The target is a pentatricopeptide repeat protein from a flowering plant, or possibly one domain of it: MEFGGLKPNDITFLSLLCGCSHTGLTDEGLECFNEMISRHNIVPRAEHFSCMVDLYARRGQLEEAYNMICRMNIKPNASLWGAILGACSIYGNMPLGKTAAMHIFGMDPENLVNYVVLASIYTAAGAWNNAWKVRNLLKERKLKKATASSLLQSTEIKFELLQAN

The starting design is a 78-residue minibinder: SEEEKEVVEMIRKLMGVSEEEAEKAVKAIKKFAEEHGIDYSNLLKKAKKNPLLLIMMLLIVGAITPEEAYELIEKAQQ

This is the structural model for those sequences.
């Protein structure tokens, strides 16, 4: 993809991938991602992988989302594992959700993030009453803590968006 | 290892179980970490410093039930 003689950069492709994600254009998103790497020699960042994971996850293609993570040359951050976990809670993929959760735990997140992870595991397991109880605990802890880490905010936004339906 | 011994003791105190049961739980965490490419030594260090993380790891590996995990989390928040 070229834009009237302007040279696309990593932000250009991030915008394109987000657009594909929002519209459900999975094949177009994959082509865009591959073109970014092969034609323009742009190294994908966590945000680009997150867009691809979100694209696959919105469609319930969790194995493809996980394969995208497994093919990275860079270590996934907690935000990326949070996106996987959120999709797992919606589509009921408990084995992958457990994997994502354990990766997040190894990154020593704040306890508010731990509550979000726990709620997502309960939701993925169909333990709706336990998930509801944990979400209430999370709301109480958020009110007591004025600021949240970037990880916590990113993870919560993903979960809330996925849960709104 | 020394980290393993400390986490075993934490589990004994937290759950009120035997040393044998606590060792089985830590072994389950080790097996899970190795199967999923997660740094076991790092998980132990984090669990030692944060009982909430330990409870959640125990849930993930199936050493405790969802109901047990919720009860332990409420207890740990007091």
């Amino acid at each position: 993809m070229e834009f009237g003689g302007l040279k696309p950069n990593d932000i250009t492709f991030l915008s394109l991938l987000c657009g594909c994600s929002h519209t459900g254009l999975t094949d177009e998103g994959l082509e865009c991602f591959n073109e970014m790497i092969s034609r323009h020699n742009i190294v994908p960042r966590a945000e680009h992988f997150s867009c691809m994971v979100d694209l696959y996850a919105r469609r319930g293609q969790l194995e493809e989302a996980y394969n995208m993570i497994c093919r990275m040359n860079i270590k996934p951050n907690a935000s990326l594992w949070g996106a996987i976990l959120g999709a797992c809670s919606i589509y009921g993929n408990m084995p992958l959700g457990k994997t994502a959760a354990m990766h997040i735990f190894g990154m020593d997140p704040e306890n508010l993030v731990n509550y979000v992870v726990l709620a997502s595991i309960y939701t993925a397991a169909g333990a709706w009453n336990n998930a509801w109880k944990v979400r209430n605990l999370l709301k109480e802890r958020k009110l007591k803590k004025a600021t949240a880490s970037s990880l916590l905010q990113s993870t919560e936004i993903k979960f809330e968006l996925l849960q709104a339906n | 290892s020394e980290e393993e011994k400390e986490v075993v003791e934490m589990i004994r105190k937290l759950m009120g179980v035997s040393e044998e049961e606590a060792e089985k739980a830590v072994k389950a965490i080790k097996k899970f970490a190795e199967e999923h490419g997660i740094d076991y030594s790092n998980l132990l260090k984090k669990a030692k410093k944060n009982p909430l993380l330990l409870i959640m790891m125990l849930l993930i590996v199936g050493a405790i039930t969802p109901e047990e995990a919720y009860e332990l989390i409420e207890k740990a928040q007091q």

The binder lies across a mostly helical face of the target. Its second, third and fourth helices gather around the target's M102 and F105, while its fourth and fifth reach over to Y115, Y122, K133 and L137. Every target residue discussed here is numbered above 78, and every mutation is in the binder.

All structures and outcomes come from computer predictions, with nothing measured in the lab. Each mutant is compared with the parent sequence, meaning the best design so far.

Would the binder bind better or worse after F32E and Q77V? Much worse, the model predicts. F32, on the second helix, rests against the target's K98, T99 and M102, and Q77, near the binder's C-terminus, hydrogen bonds to Y115 and R141. The mutant has no reliable docked structure. Glutamate puts a charge in place of a greasy ring and valine cannot make those hydrogen bonds, so either could be responsible.

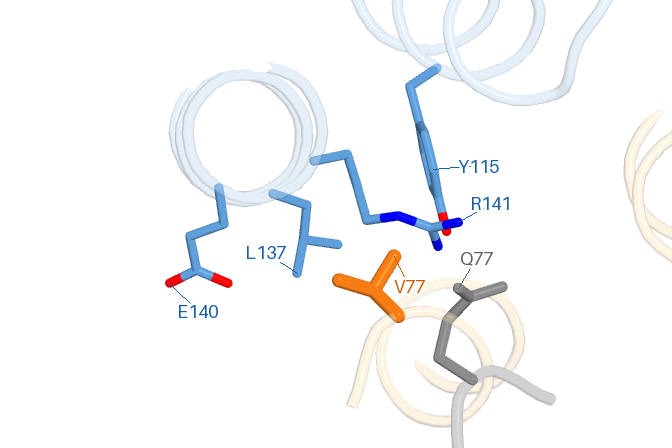
Q77V laid onto the parent's pose near Y115, L137 and R141, with the old side chain gray, the new one orange and target residues blue. These views use one predicted model apiece and draw its polar contacts as dashes; the discussion ignores those that don't recur across predictions.

How should a mutant with N50E and I60R rank against the parent sequence? Far below it in predicted binding. N50 is a loop residue that hydrogen bonds to the target's N111, and I60, on the fourth helix, nestles against K98, M102 and I121. The model cannot place the mutant with confidence. Arginine seems a poor match for a largely nonpolar spot beside a lysine, though the new charge at 50 may also contribute.

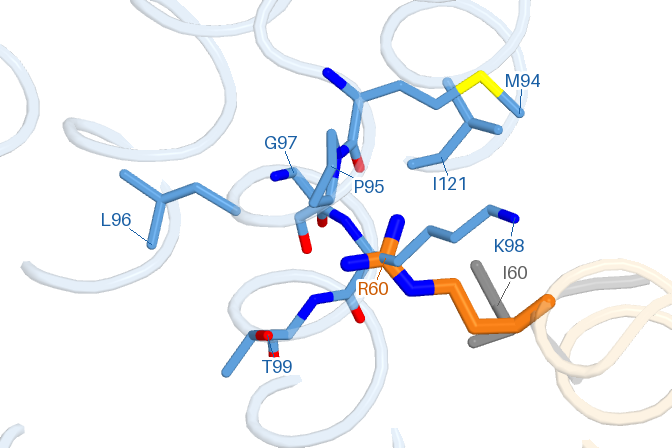
I60R laid onto the parent's pose, near the target's K98, T99 and I121.

Which way does binding move with L43F and P66L? Sharply downward, by prediction. L43, on the third helix, touches the target's M102. P66, on the fifth, sits against Y122 and hydrogen bonds to it through the backbone. No dependable pose emerges. Both replacements are hydrophobic, which suggests that shape matters here: phenylalanine is bulkier than leucine, and losing proline frees the backbone.

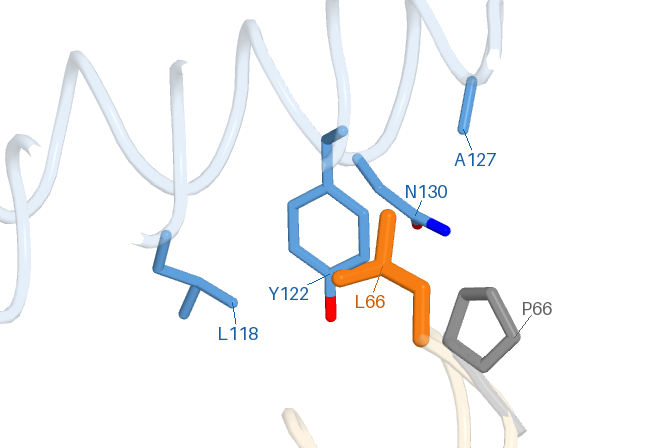
P66L laid onto the parent's pose, near the target's L118, Y122 and N130.

What do L53V and I60L do to affinity? Predicted affinity falls steeply. Both positions are on the fourth helix, where L53 meets the target's F105 and I60 meets K98, M102 and I121. The swaps look mild, trimming a carbon from one side chain and moving a branch on the other, yet the docking becomes uncertain. The old contacts don't explain so large an effect.

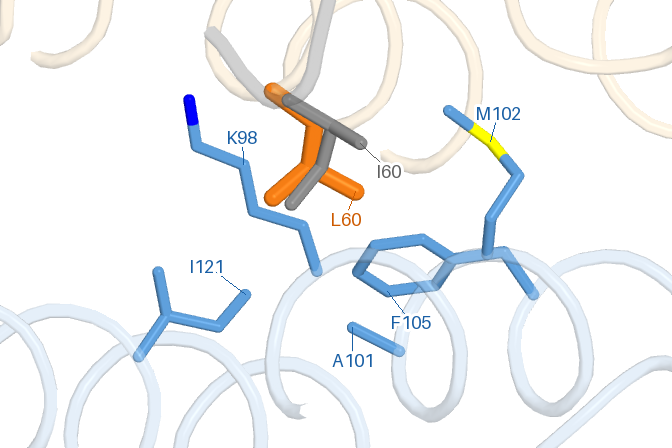
I60L beside the target's K98, M102, F105 and I121.

Is the pair L52Q and L59M a gain, a loss or neutral? A large predicted loss. In the parent, the fourth helix sets L52 against the target's N111, N114 and Y115, and L59 against Y122. The mutant yields no trustworthy complex. Leucine is a compact partner for a tyrosine ring, and polar glutamine or flexible methionine may fill that role less well.

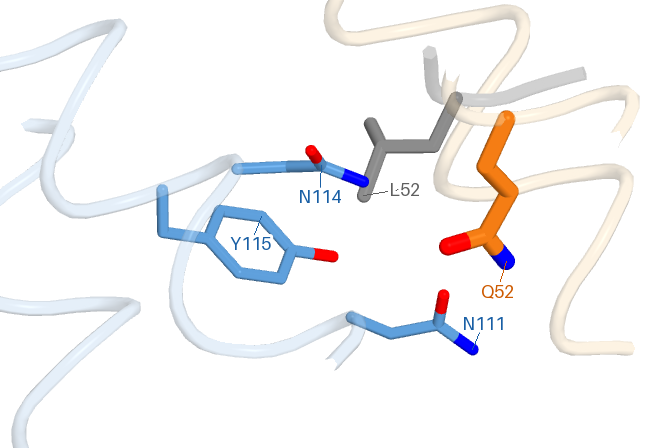
L52Q beside the target's N111, N114 and Y115.

True or false: with L59F and I73M, the binder no longer binds as well as the parent? True, it is predicted to bind far less well. L59 leans on the target's Y122, while I73, on the fifth helix, only grazes Y115 and L118. Larger or longer side chains could in principle add contact, but the model finds no convincing fit. Both mutants at 59 may be disturbing the packing against Y122, though neither tests it alone.

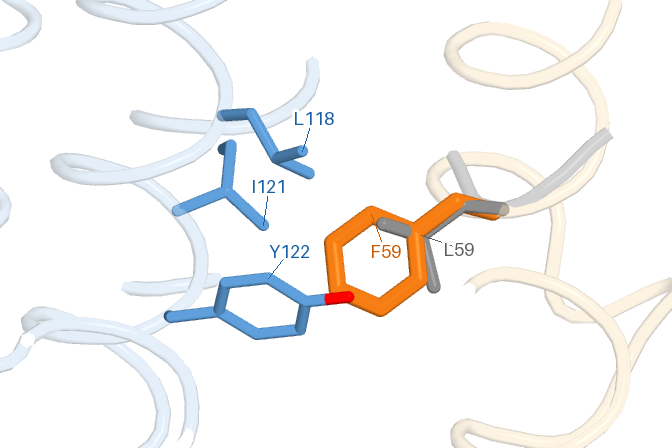
L59F laid onto the parent's pose, near the target's L118, I121 and Y122.

Do G37Q and Q77I make for a better or a worse binder? Apparently a much worse one, going by the prediction. G37 lies in a loop that just brushes the target's H103, and Q77 hydrogen bonds to Y115 and R141. The mutant's position on the target is unresolved. Isoleucine, like valine earlier, has no polar group for those partners, and replacing glycine may also strain the loop.

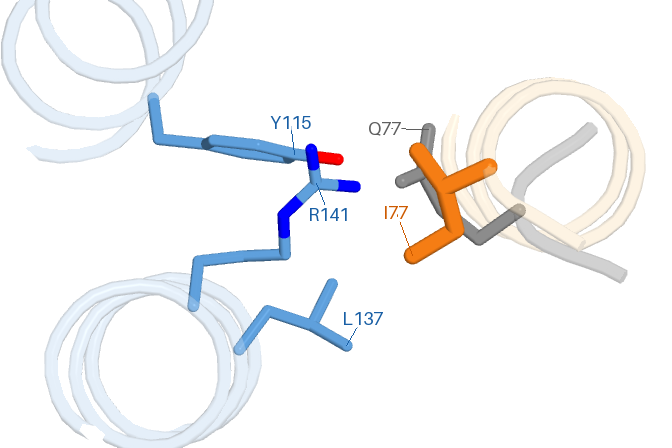
Q77I beside the target's Y115, L137 and R141.

Where does a mutant with F32Q and L53F rank? Far below the parent, as modelled. It removes the ring that covers the target's K98, T99 and M102, and adds one where L53 meets F105. No credible pose results. Glutamine is uncharged but still offers less nonpolar surface than phenylalanine, and the new ring at 53 may be too bulky.

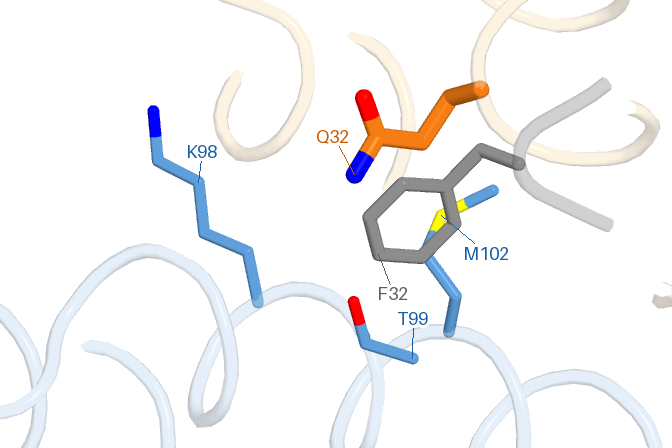
F32Q beside the target's K98, T99 and M102.

In which direction do I60W and A69K push binding? Strongly downward, according to the model. I60 fits among the target's K98, M102 and I121, and A69, on the fifth helix, has only glancing contact with Y122. Both side chains grow considerably, and the docking is unreliable. With arginine, leucine and tryptophan all appearing in low-ranked mutants, position 60 may need isoleucine's particular shape.

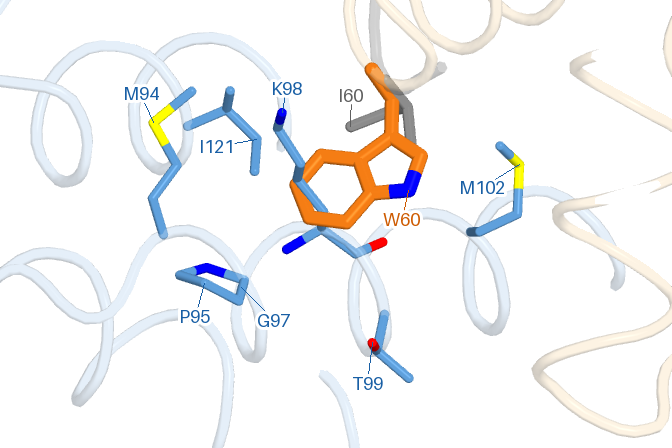
I60W laid onto the parent's pose, near the target's K98, M102 and I121.

How does affinity respond to L43K and P66V? It is predicted to drop a long way. Lysine brings a charge to where L43 touches the target's M102, and valine replaces the proline next to Y122. The model does not settle on a binding mode. This mutant alters the same positions as L43F with P66L, so it remains unclear which is the sensitive one.

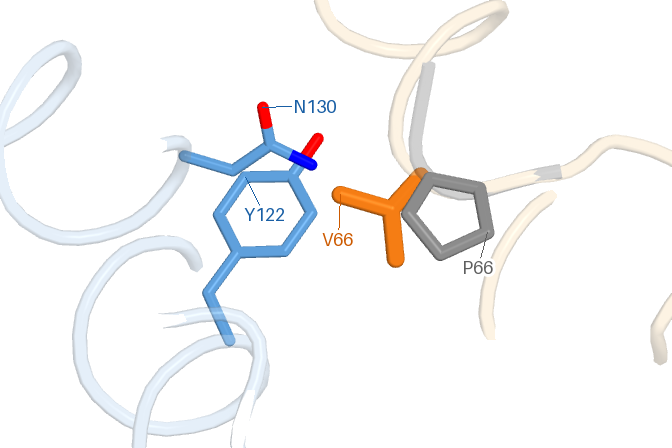
P66V laid onto the parent's pose, near the target's Y122 and N130.

Gain, loss or neutral for F32Y with E67F? Loss, and a heavy one in the prediction. Tyrosine keeps the ring that faces the target's K98, T99 and M102 but adds a hydroxyl. Phenylalanine at 67, on the fifth helix, cannot repeat glutamate's hydrogen bond to N130. Without a believable pose, the added hydroxyl and the lost polar partner are both plausible causes.

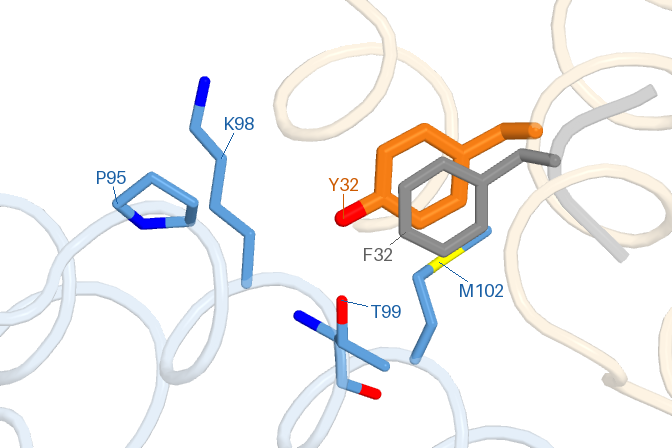
F32Y beside the target's K98, T99 and M102.

True or false: L52A and L53V leave the binder weaker than the parent? True, it is expected to be much weaker. These neighbors on the fourth helix cover the target's N111, N114, Y115 and F105, and shortening both leaves no well-defined complex. Alanine removes most of a side chain and valine only a little, so position 52 is the likelier culprit, though that is an inference.

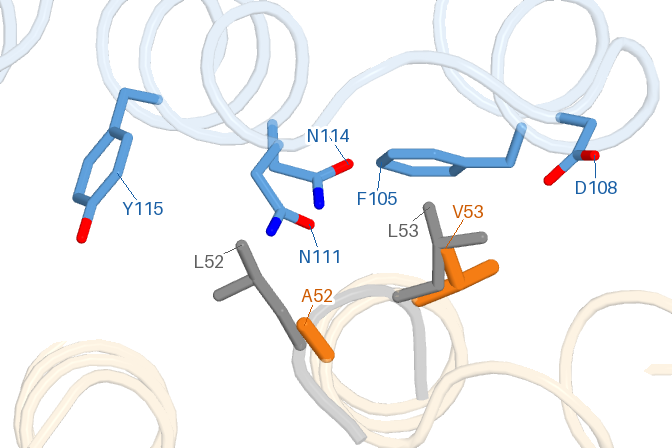
L52A and L53V near the target's F105, N111, N114 and Y115.

Would binding be better or worse after K46N and Y70E? Better, the model predicts. K46, on the third helix, forms a salt bridge with the target's D108. Asparagine gives that up, hydrogen bonding to the backbone of F105 and resting against P109 instead. On the fifth helix, Y70 lies against K133 and L137, whereas glutamate leaves L137 and forms a salt bridge with K133.

The pose shifts too. The binder's N50 switches its hydrogen bond from N111 to Y115, L52 leaves N111, L53 reaches P109, and N42 trades its hydrogen bond to G106 for simple packing. A short polar residue plausibly suits the target's exposed backbone, and an acid suits its lysine, but the credit can't be divided. Both mutations are kept, and this mutant becomes the parent sequence.

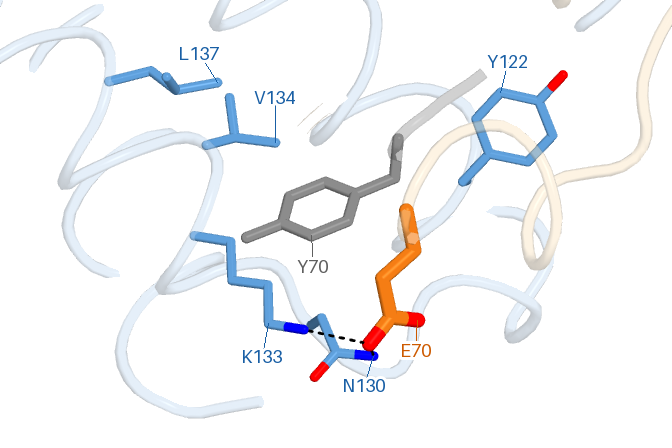
Y70E beside the target's N130, K133 and L137.

How does a mutant with L43Q and N46K rank against this new parent? Far lower in predicted binding. L43 now touches both M102 and F105 on the target, and glutamine makes it polar. Restoring lysine at 46 removes the asparagine that bonds to F105's backbone. The mutant cannot be docked with confidence. Since the starting design docks with K46, suspicion falls on position 43, though the shifted pose may also depend on asparagine.

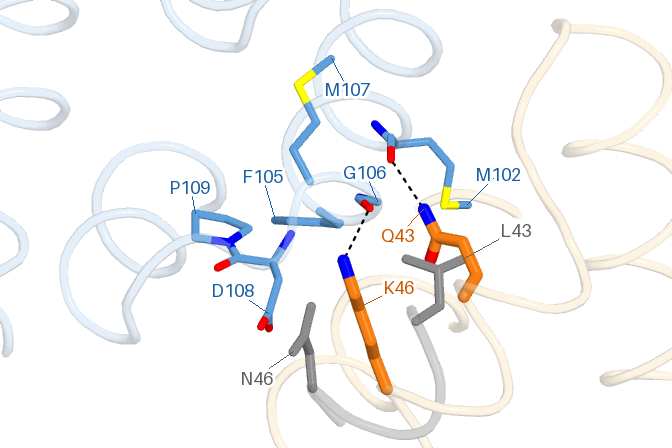
L43Q and N46K near the target's M102, F105, D108 and P109.

Does binding go up or down with M56L and I60W? Down by a wide margin, as computed. In the parent's fourth helix, M56 contacts the target's F105 and L118, and I60 contacts K98, M102 and F105. The model offers no secure placement for the mutant. Tryptophan may again be too large, and branched leucine may not reach where methionine does.

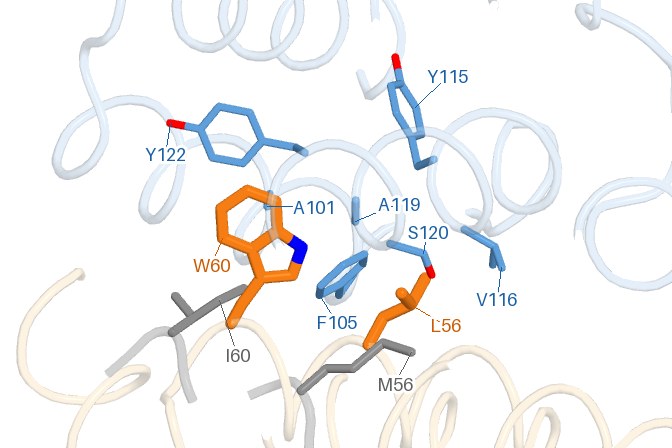
M56L and I60W near the target's A101, F105, Y115 and Y122.

What is the effect of I38L and L53G on affinity? A large predicted decrease. In the loop, leucine at 38 keeps isoleucine's contacts with the target's M102 and H103. Glycine at 53, however, loses P109 and hardly reaches F105. The pose shifts, breaking the hydrogen bonds from H36 to H103 and from N50 to Y115, along with N42's contact with G106. Glycine is the more likely cause, since it removes a side chain and tends to loosen helices.

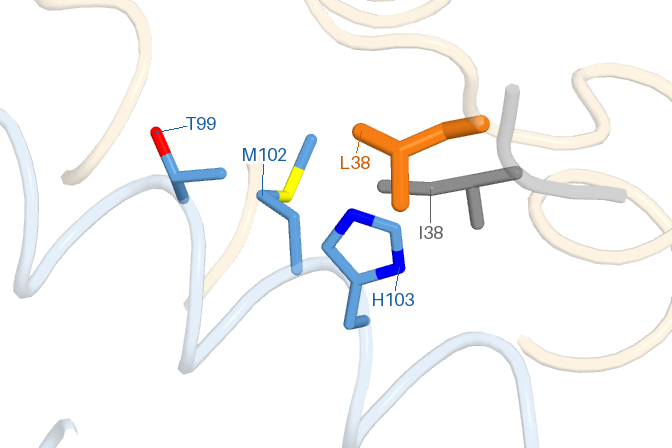
I38L beside the target's T99, M102 and H103.

Do L52Y and M57F count as a gain, a loss or neutral? A substantial loss in the model. L52 touches the target's Y115 and L137, but tyrosine holds only L137. Phenylalanine at 57, also on the fourth helix, retains methionine's contacts with M102 and F105. As the pose shifts, L43 leaves F105, L53 leaves P109, and N50 loses its hydrogen bond to Y115. The added rings may be prying the surfaces apart.

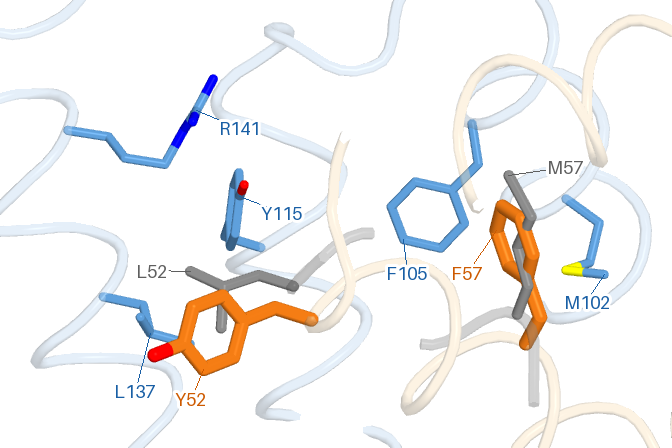
L52Y and M57F near the target's M102, F105, Y115 and L137.

True or false: with I38V and L53V, the binder no longer binds as well as the parent? False, it is predicted to bind better. V38 keeps the loop's contacts with the target's M102 and H103, and V53 lets go of F105 while staying on P109. Elsewhere, E70 now packs against W128 and hydrogen bonds to it, and E74 reaches L137. In exchange, N50 loses its hydrogen bond to Y115 and M57 leaves F105.

Slightly smaller side chains may let the fifth helix settle more closely. L53V also appears in two much poorer mutants, with other partners and an earlier parent, so its value may depend on context. Both mutations are kept.

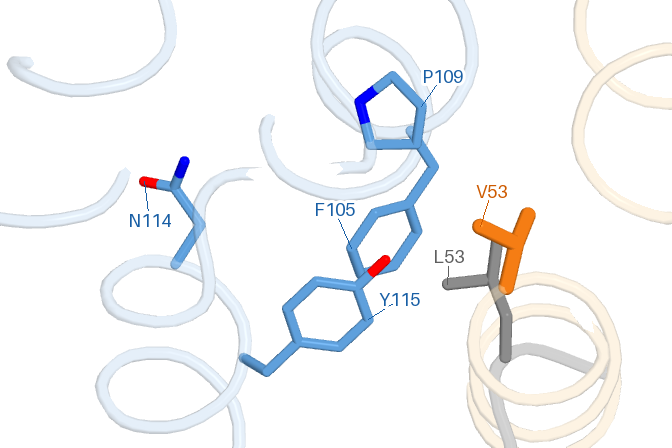
L53V near the target's F105, P109, N114 and Y115.

This last mutant is the best design overall. It carries I38V, K46N, L53V and Y70E, has a confidently modelled interface, and is predicted to bind far better than the starting design: SEEEKEVVEMIRKLMGVSEEEAEKAVKAIKKFAEEHGVDYSNLLKNAKKNPLVLIMMLLIVGAITPEEAEELIEKAQQ

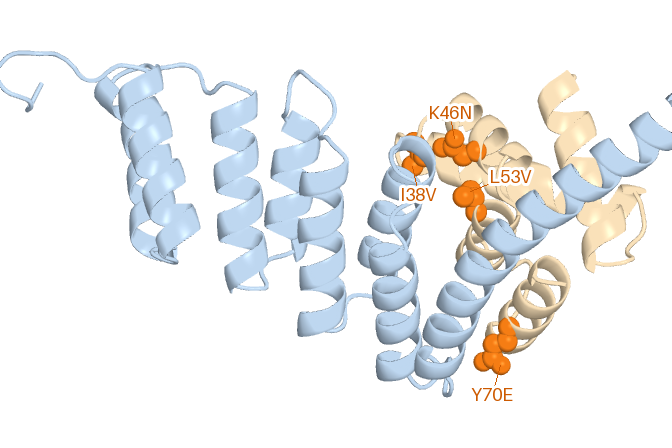
The final complex, with the target pale blue, the binder pale orange and the side chains that differ from the start shown as orange spheres.

For this target, the predictions favor a closely fitted hydrophobic center. The binder's F32, V38, L43, M57 and I60 surround the target's M102, with L43, M56 and I60 covering F105. L52 and M56 meet Y115, L59 meets Y122, and L59 and P66 lie against W128. Modest nonpolar side chains suit positions 38 and 53, with V53 resting on P109.

Around that center, the favored residues are polar: a short asparagine at 46 for the backbone of F105 and G106, and glutamates at 70 and 74 for K133, with E70 also bonding to W128. Q77 stays beside R141.

The predictions argue against added charge or polarity at 32, 43, 52 and 60, larger rings along the fourth helix, stripping 52 or 53 down to alanine or glycine, replacing P66, and making 77 hydrophobic. Because every mutation is tested in a pair, these are patterns to follow with some caution at any single position.